Mutations in a minibinder against dTDP-4-dehydrorhamnose 3,5-epimerase

The surface covered by the binder is the exposed edge of a β-sheet, together with nearby strands and loops, on dTDP-4-dehydrorhamnose 3,5-epimerase from Alphaproteobacteria. Aromatic and aliphatic side chains fill the middle of this patch, and charged ones, mostly acidic, lie around it. The binder is a 73-residue minibinder. All complexes described here are modeled, and the binding outcomes are predictions drawn from them, not measurements.

Target sequence: MRIESLSIPGLFLVHPDRHQDARGFFARTYCRETFLRHGLADCSLQCSVSHNVSRGTLRGMHFQSSPHTEAKLVRCSRGRAFDVAVDVRPDSTTFGRWFGIEISVENGVAIYIPRGFAHGFVALEDETDLFYQMAEPFVPAAAAGFRWDDPDVGIEWPTSPAVISERDASLPLLRNLQHV

Starting binder sequence: LLLSDDEEMEIEEDEDNPNLLIIVIRNLRTGRAYRIYINLLGPGDGKTEEEIREERRRYREEAEERRERRRRR

In the starting design, the binder's third strand pairs with the target's sheet through backbone hydrogen bonds from binder R35, Y37 and N39 to target E102, G100 and W98, respectively. Binder I36 and I38 rest against target F99, and the binder's N-terminus lies by target R2 and E4. Each round applies mutations to the current lead, the best design up to that point.

In round 1, L1M/R32H is predicted to strengthen the association with the target relative to the starting design. At the binder's N-terminus, M1 still leans on target E4 but lacks the backbone hydrogen bond made by leucine. On the third strand, H32 stays against target E106, with a hydrogen bond replacing the salt bridge. These contacts do not obviously explain the gain, and neither mutation can be credited alone. Both are carried forward.

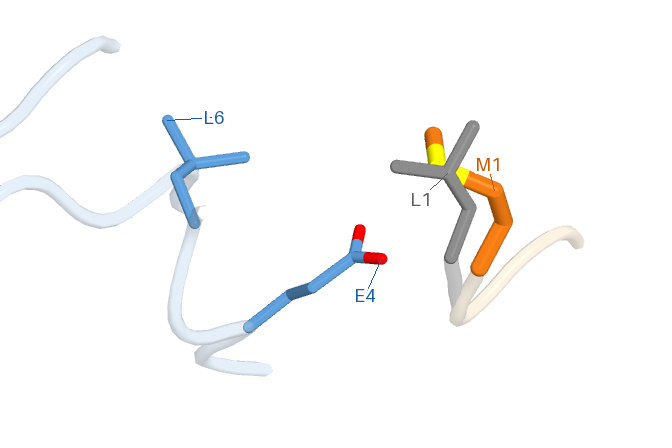
Binder L1M beside target E4 and L6, with the old side chain in gray, the new one in orange and target residues in blue. Only one of the repeated predictions is pictured each time, with dashes for its possible hydrogen bonds; the text goes by what most predictions agree on, which may be fewer bonds.

In round 2, adding Y34L/R35K to the current lead should make binding much weaker. Binder Y34 lies against target I101 and N107, whereas leucine touches I101 and V109. Binder K35 loses the backbone hydrogen bonds to target E102 and only grazes that strand. Since lysine keeps the charge, loosened strand pairing is a plausible cause. New salt bridges from binder E7 and E55 to target R2 and R97 do not compensate, and the pair is dropped.

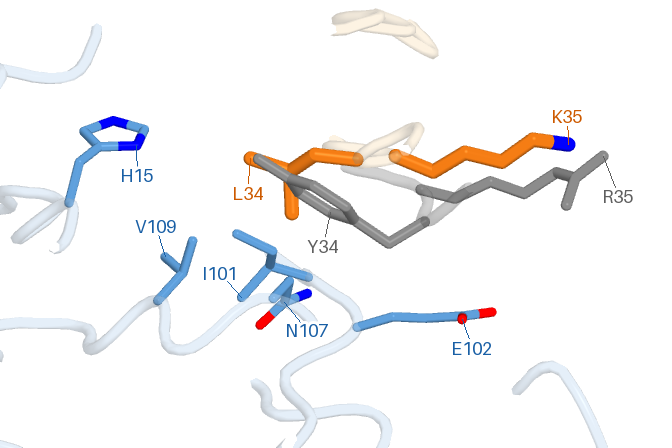
Binder Y34L/R35K with target H15, I101, E102, N107 and V109.

Round 3 gives the mutant Y37F/Y59L, and predicted target binding is diminished. In the third strand, binder F37 keeps the tyrosine's contacts with target F82, W98 and G100, including the backbone pairing. In the helix, binder L59 gives up a faint contact with target S7. The lost hydroxyl at position 37 or the altered helix could matter, but the contacts do not settle this. The current lead stands.

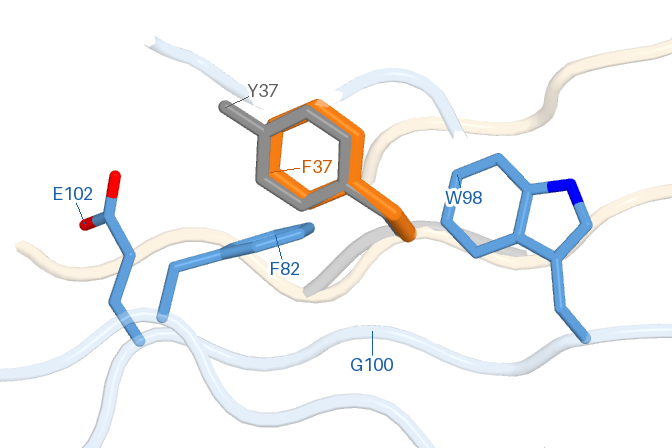
Binder Y37F among target F82, W98, G100 and E102.

The M1I/K47L variant of round 4 is predicted to bind the target worse. Binder I1 makes a backbone hydrogen bond to target E4 in place of the methionine's packing, and binder L2 loses its bond to target R2. In a binder loop, K47L removes a positive charge near target R97 and leaves no lasting contact. Any relief of repulsion is apparently too small to carry the pair, which is discarded.

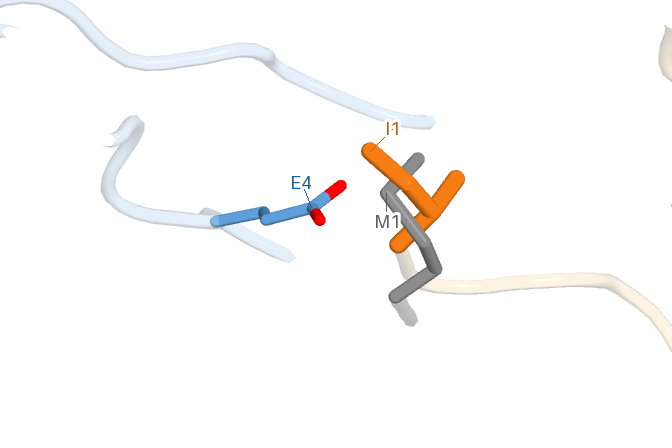
Binder M1I next to target E4.

Relative to the current lead, S4E/D14H in round 5 greatly weakens the predicted association. Beforehand, binder S4 only brushes target R2, and binder D14 sits near the similarly charged target E156. Both loop mutations look reasonable on charge alone, yet the variant cannot be placed on the target with confidence. No new contacts can therefore explain the loss, and neither mutation is kept.

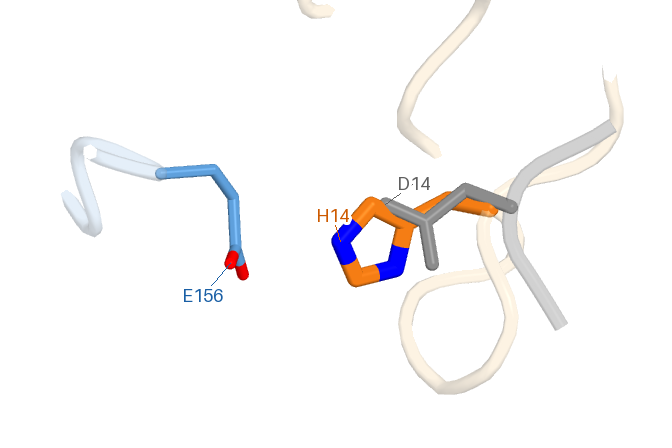
Binder D14H with target E156.

Adding A33P/L41K in round 6 should make binding tighter. Binder A33 has no persistent target contact, while proline there lightly touches target E102. Binder position 41 skims target R97 as either leucine or lysine. Elsewhere, binder N39 gains a hydrogen bond to the backbone of target W98, and binder D45 loses its salt bridge to target R97. The benefit may be indirect, with proline restricting the backbone or lysine better suiting a loop position. Both mutations join the current lead.

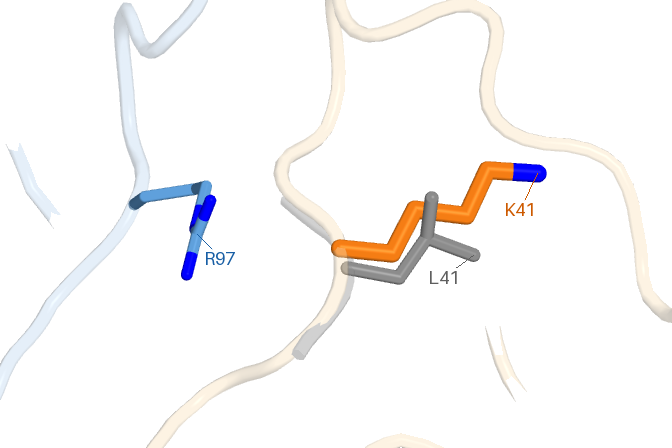
Binder L41K beside target R97.

For the Y34R/D45Q mutant of round 7, computed target binding is sharply diminished. In the current lead, binder Y34 rests on target N107 and binder D45 has only marginal contact with target R97. The mutant has no reliable modeled position, so its contacts cannot be read. Taken with round 2, the result suggests that position 34 prefers tyrosine, although a second mutation is present each time. The pair is set aside.

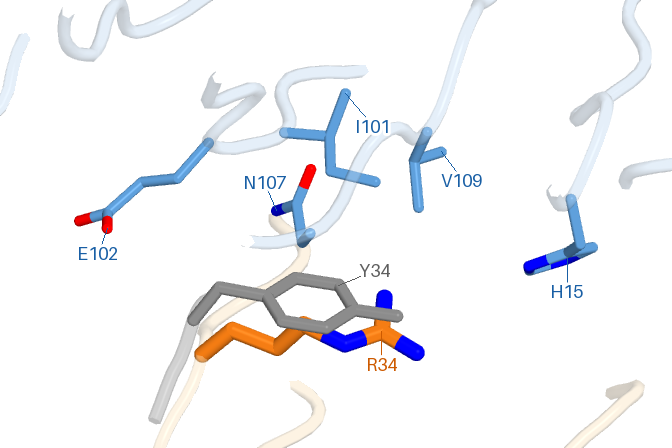
Binder Y34R with target H15, I101, E102, N107 and V109.

In round 8, the N17K/H32K variant is expected to bind the target better. Binder K17, in a loop, replaces a hydrogen bond to target E156 with a salt bridge and lies along that residue, while binder D14 is no longer close to it. Binder K32 keeps contact with target E106 but loses the hydrogen bond. Binder N39 trades its backbone pairing with target W98 for another hydrogen bond to that residue. A long, positive side chain reaching the acidic E156 is a likely contributor, though it is not isolated here. Both mutations are retained.

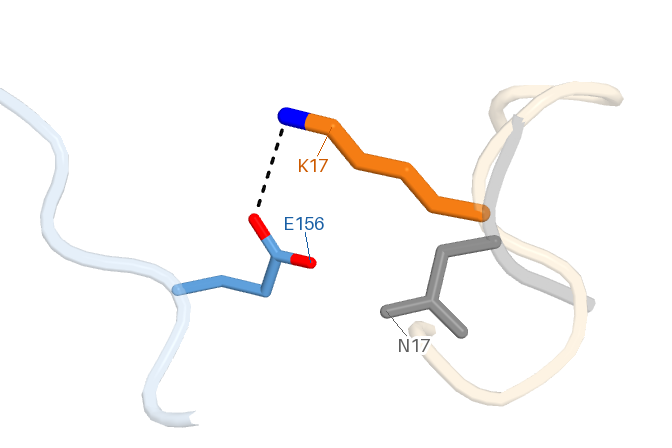
Binder N17K next to target E156.

Compared with this new lead, K32R/P43L in round 9 weakens the modeled association. Binder R32 makes a backbone hydrogen bond to target E106 but approaches the positive target R80. In the loop after the third strand, binder P43 sits against target G96 and D152, whereas leucine contacts F95 and D152 and bonds to the F95 backbone. Losing proline's rigidity may cost more than these bonds return. The current lead is unchanged.

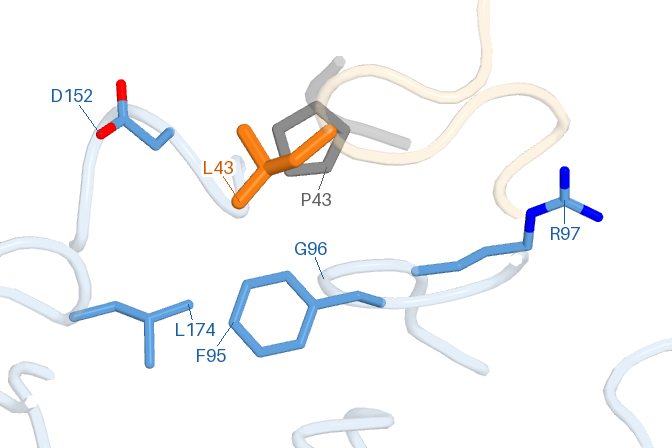
Binder P43L with target F95, G96, R97, D152 and L174.

Adding L2Y/D14S in round 10 should leave binding about the same. Binder Y2 preserves the backbone hydrogen bond to target E4, but its ring lies against target R2 and H15 where leucine lay against E4. Binder position 14 makes no regular contact before or after. One set of N-terminal contacts seems to substitute for another, and the variant is not adopted.

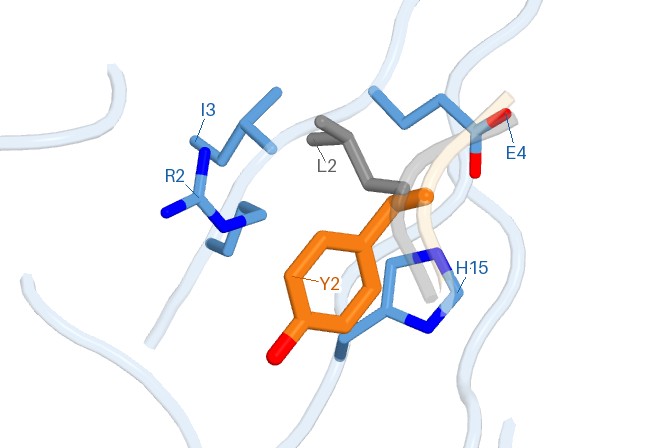
Binder L2Y with target R2, I3, E4 and H15.

Round 11 yields the mutant E12Y/K17N, whose predicted target binding is diminished. Binder position 12, on the first strand, has no sustained target contact with either side chain. Binder N17 returns from a salt bridge to a hydrogen bond with target E156. The decline comes despite a new salt bridge between binder R35 and target E102, which supports a role for lysine at position 17. The current lead stays.

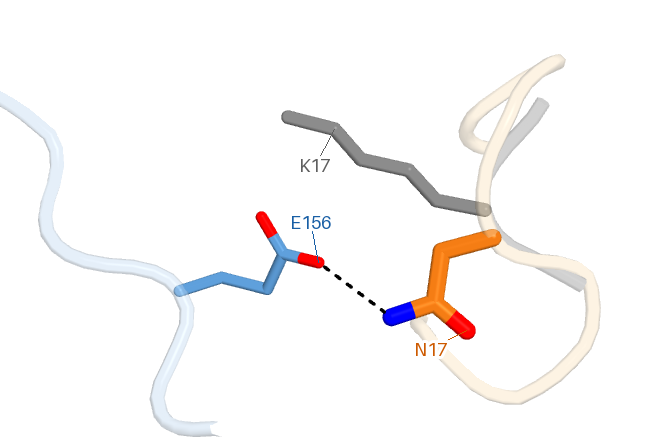
Binder K17N beside target E156.

The L2Y/K32R variant of round 12 is predicted to bind about as well as the current lead. Binder Y2 again lies on target R2 and H15, now with a hydrogen bond to R2, and binder R32 adds a salt bridge to target E106. These extra polar contacts bring no net gain, perhaps because water competes for them. Arginine appears tolerable here, which points toward P43L as the liability in round 9. Neither mutation is carried forward.

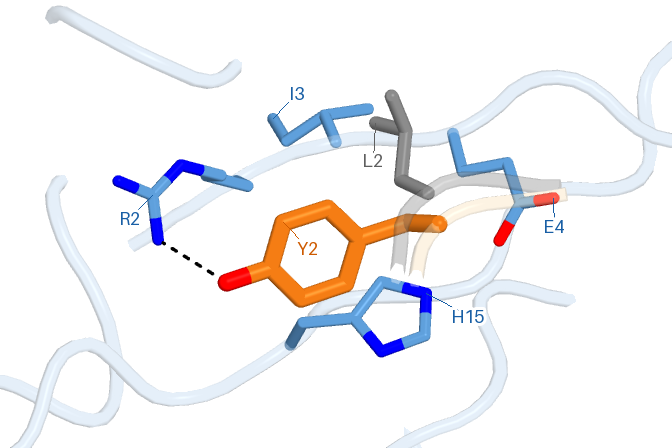
Binder L2Y alongside target R2, I3, E4 and H15.

Relative to the current lead, K17N/K47L in round 13 is predicted to weaken the association greatly. Binder N17 again forfeits the salt bridge to target E156, while binder D14 comes back near that acid and binder Y37 loses contact with it. Binder L47 makes no stable target contact. Both mutations have appeared in earlier losing pairs, and removing two lysines may suit this largely acidic surface poorly. The variant is rejected.

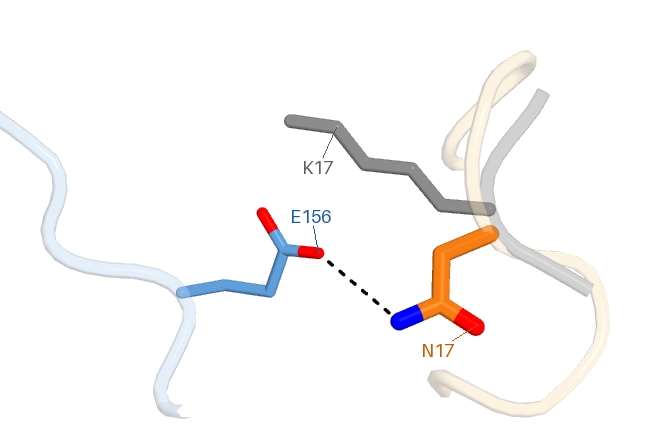
Binder K17N with target E156.

In round 14, adding L2A/K41G should make binding much weaker. Binder A2 still touches target E4, but its backbone hydrogen bond goes to target R2. Binder G41, like lysine, hardly reaches target R97. Nearby, however, binder N39 loses a hydrogen bond to target W98, and binder P43 leaves target G96 and D152. A flexible glycine may unsettle this loop, although the smaller side chain at position 2 could also contribute. Both are dropped.

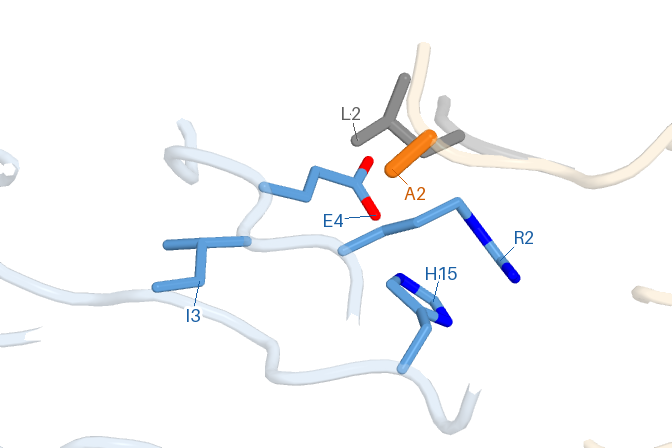
Binder L2A with target R2, I3, E4 and H15.

The round 15 mutant is L2F/N39V, and its computed target binding is greatly diminished. Binder F2 keeps its hold on target E4 and extends to target R2 and H15. At the end of the third strand, binder V39 touches target R97 and W98 but makes none of the asparagine's hydrogen bonds to them. Binder Y37 and P43 also lose contact with target E156 and D152, respectively. Loss of the polar amide is the likelier cause, since an aromatic residue at position 2 is tolerated in other rounds. The current lead remains.

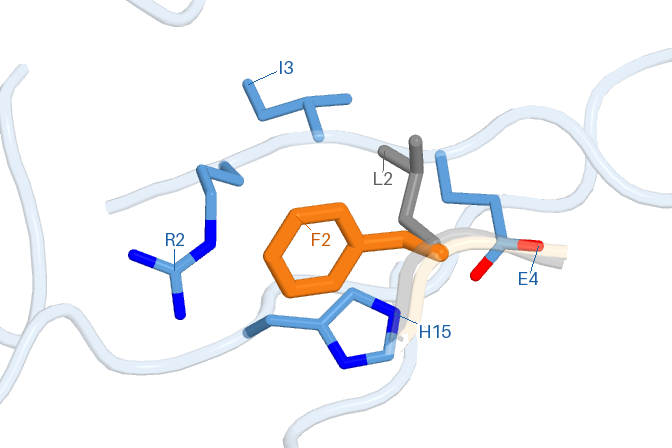
Binder L2F with target R2, I3, E4 and H15.

The K41G/P43L variant of round 16 is expected to bind the target worse. Binder G41 loses the glancing contact with target R97, and binder L43 keeps target D152 but not G96. A new contact between binder D45 and target R97 does not make up the difference. As in rounds 9 and 14, a more flexible loop may be responsible, and the pair is not kept.

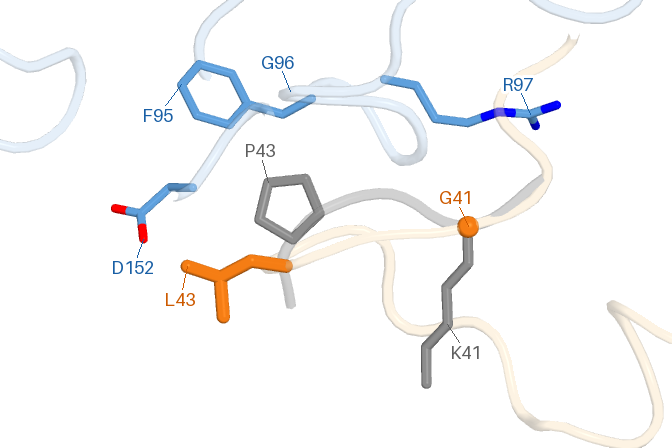
Binder K41G/P43L with target F95, G96, R97 and D152.

In round 17, K32N/L40Y weakens the predicted association relative to the current lead. Binder N32 adds a hydrogen bond to its contact with target E106. Binder Y40 only grazes target R97, as leucine does, along with target S7. Neighboring binder N39 regains backbone pairing with target W98 but loses its other hydrogen bonds to it, and binder Y37 leaves target E156. The bulkier residue at position 40 may shift the end of the strand, though the two mutations cannot be separated. Neither is retained.

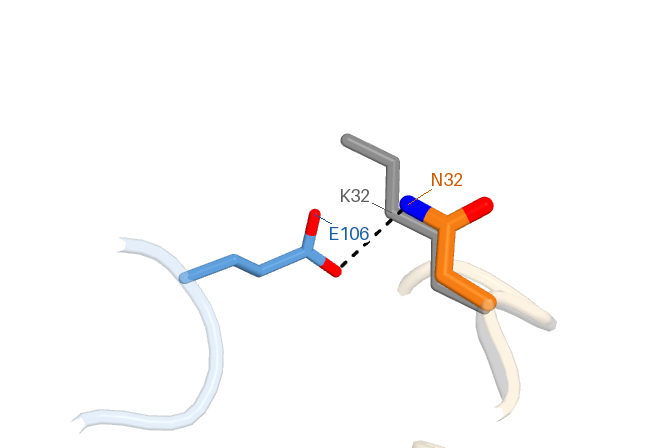
Binder K32N beside target E106.

The best design overall is the lead from round 8, which differs from the start by L1M/N17K/R32K/A33P/L41K. It is predicted to bind far better than the starting design, and its interface is modeled with confidence.

Final binder sequence: MLLSDDEEMEIEEDEDKPNLLIIVIRNLRTGKPYRIYINLKGPGDGKTEEEIREERRRYREEAEERRERRRRR

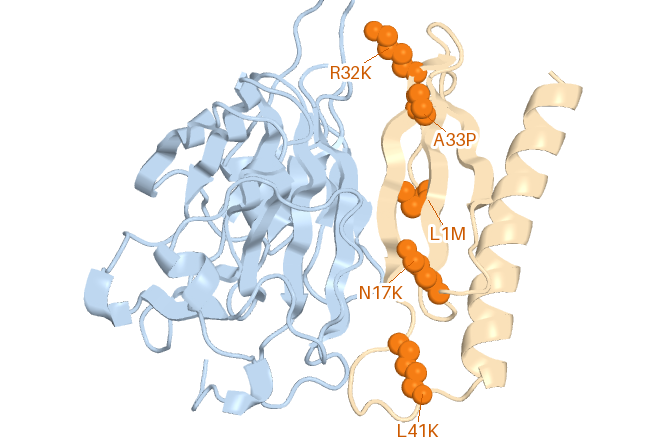
The whole final complex, with the target in pale blue, the binder in pale orange and side chains that differ from the start as orange spheres.

Against this target, the predictions favor a binder strand spanning positions 34 to 39 and running along target W98 to E102. Binder R35 and Y37 supply backbone pairing, while L20, Y34, I36, Y37 and I38 cover the hydrophobic patch of target F82, W98, F99 and I101. Tyrosine is preferred over the replacements tried at binder positions 34 and 37, as is a hydrogen-bonding asparagine at 39. Around the strand, the predictions favor a lysine at 17 to meet target E156 and a proline at 43 against target G96 and D152, together with binder M1, P33 and K41. There is more freedom at binder position 2, which accepts leucine or tyrosine, and at 32, which accepts lysine or arginine beside target E106.

The predictions argue against replacing the binder's Y34, R35 or N39, introducing glycine at 41 or leucine at 43, and removing the lysines at 17 and 47, even though K47 sits near another positive charge. Because the mutations come in pairs, these single-position preferences are inferences. Overall, the predictions favor preserving the paired strand and its flanking loops over adding scattered polar contacts at the rim.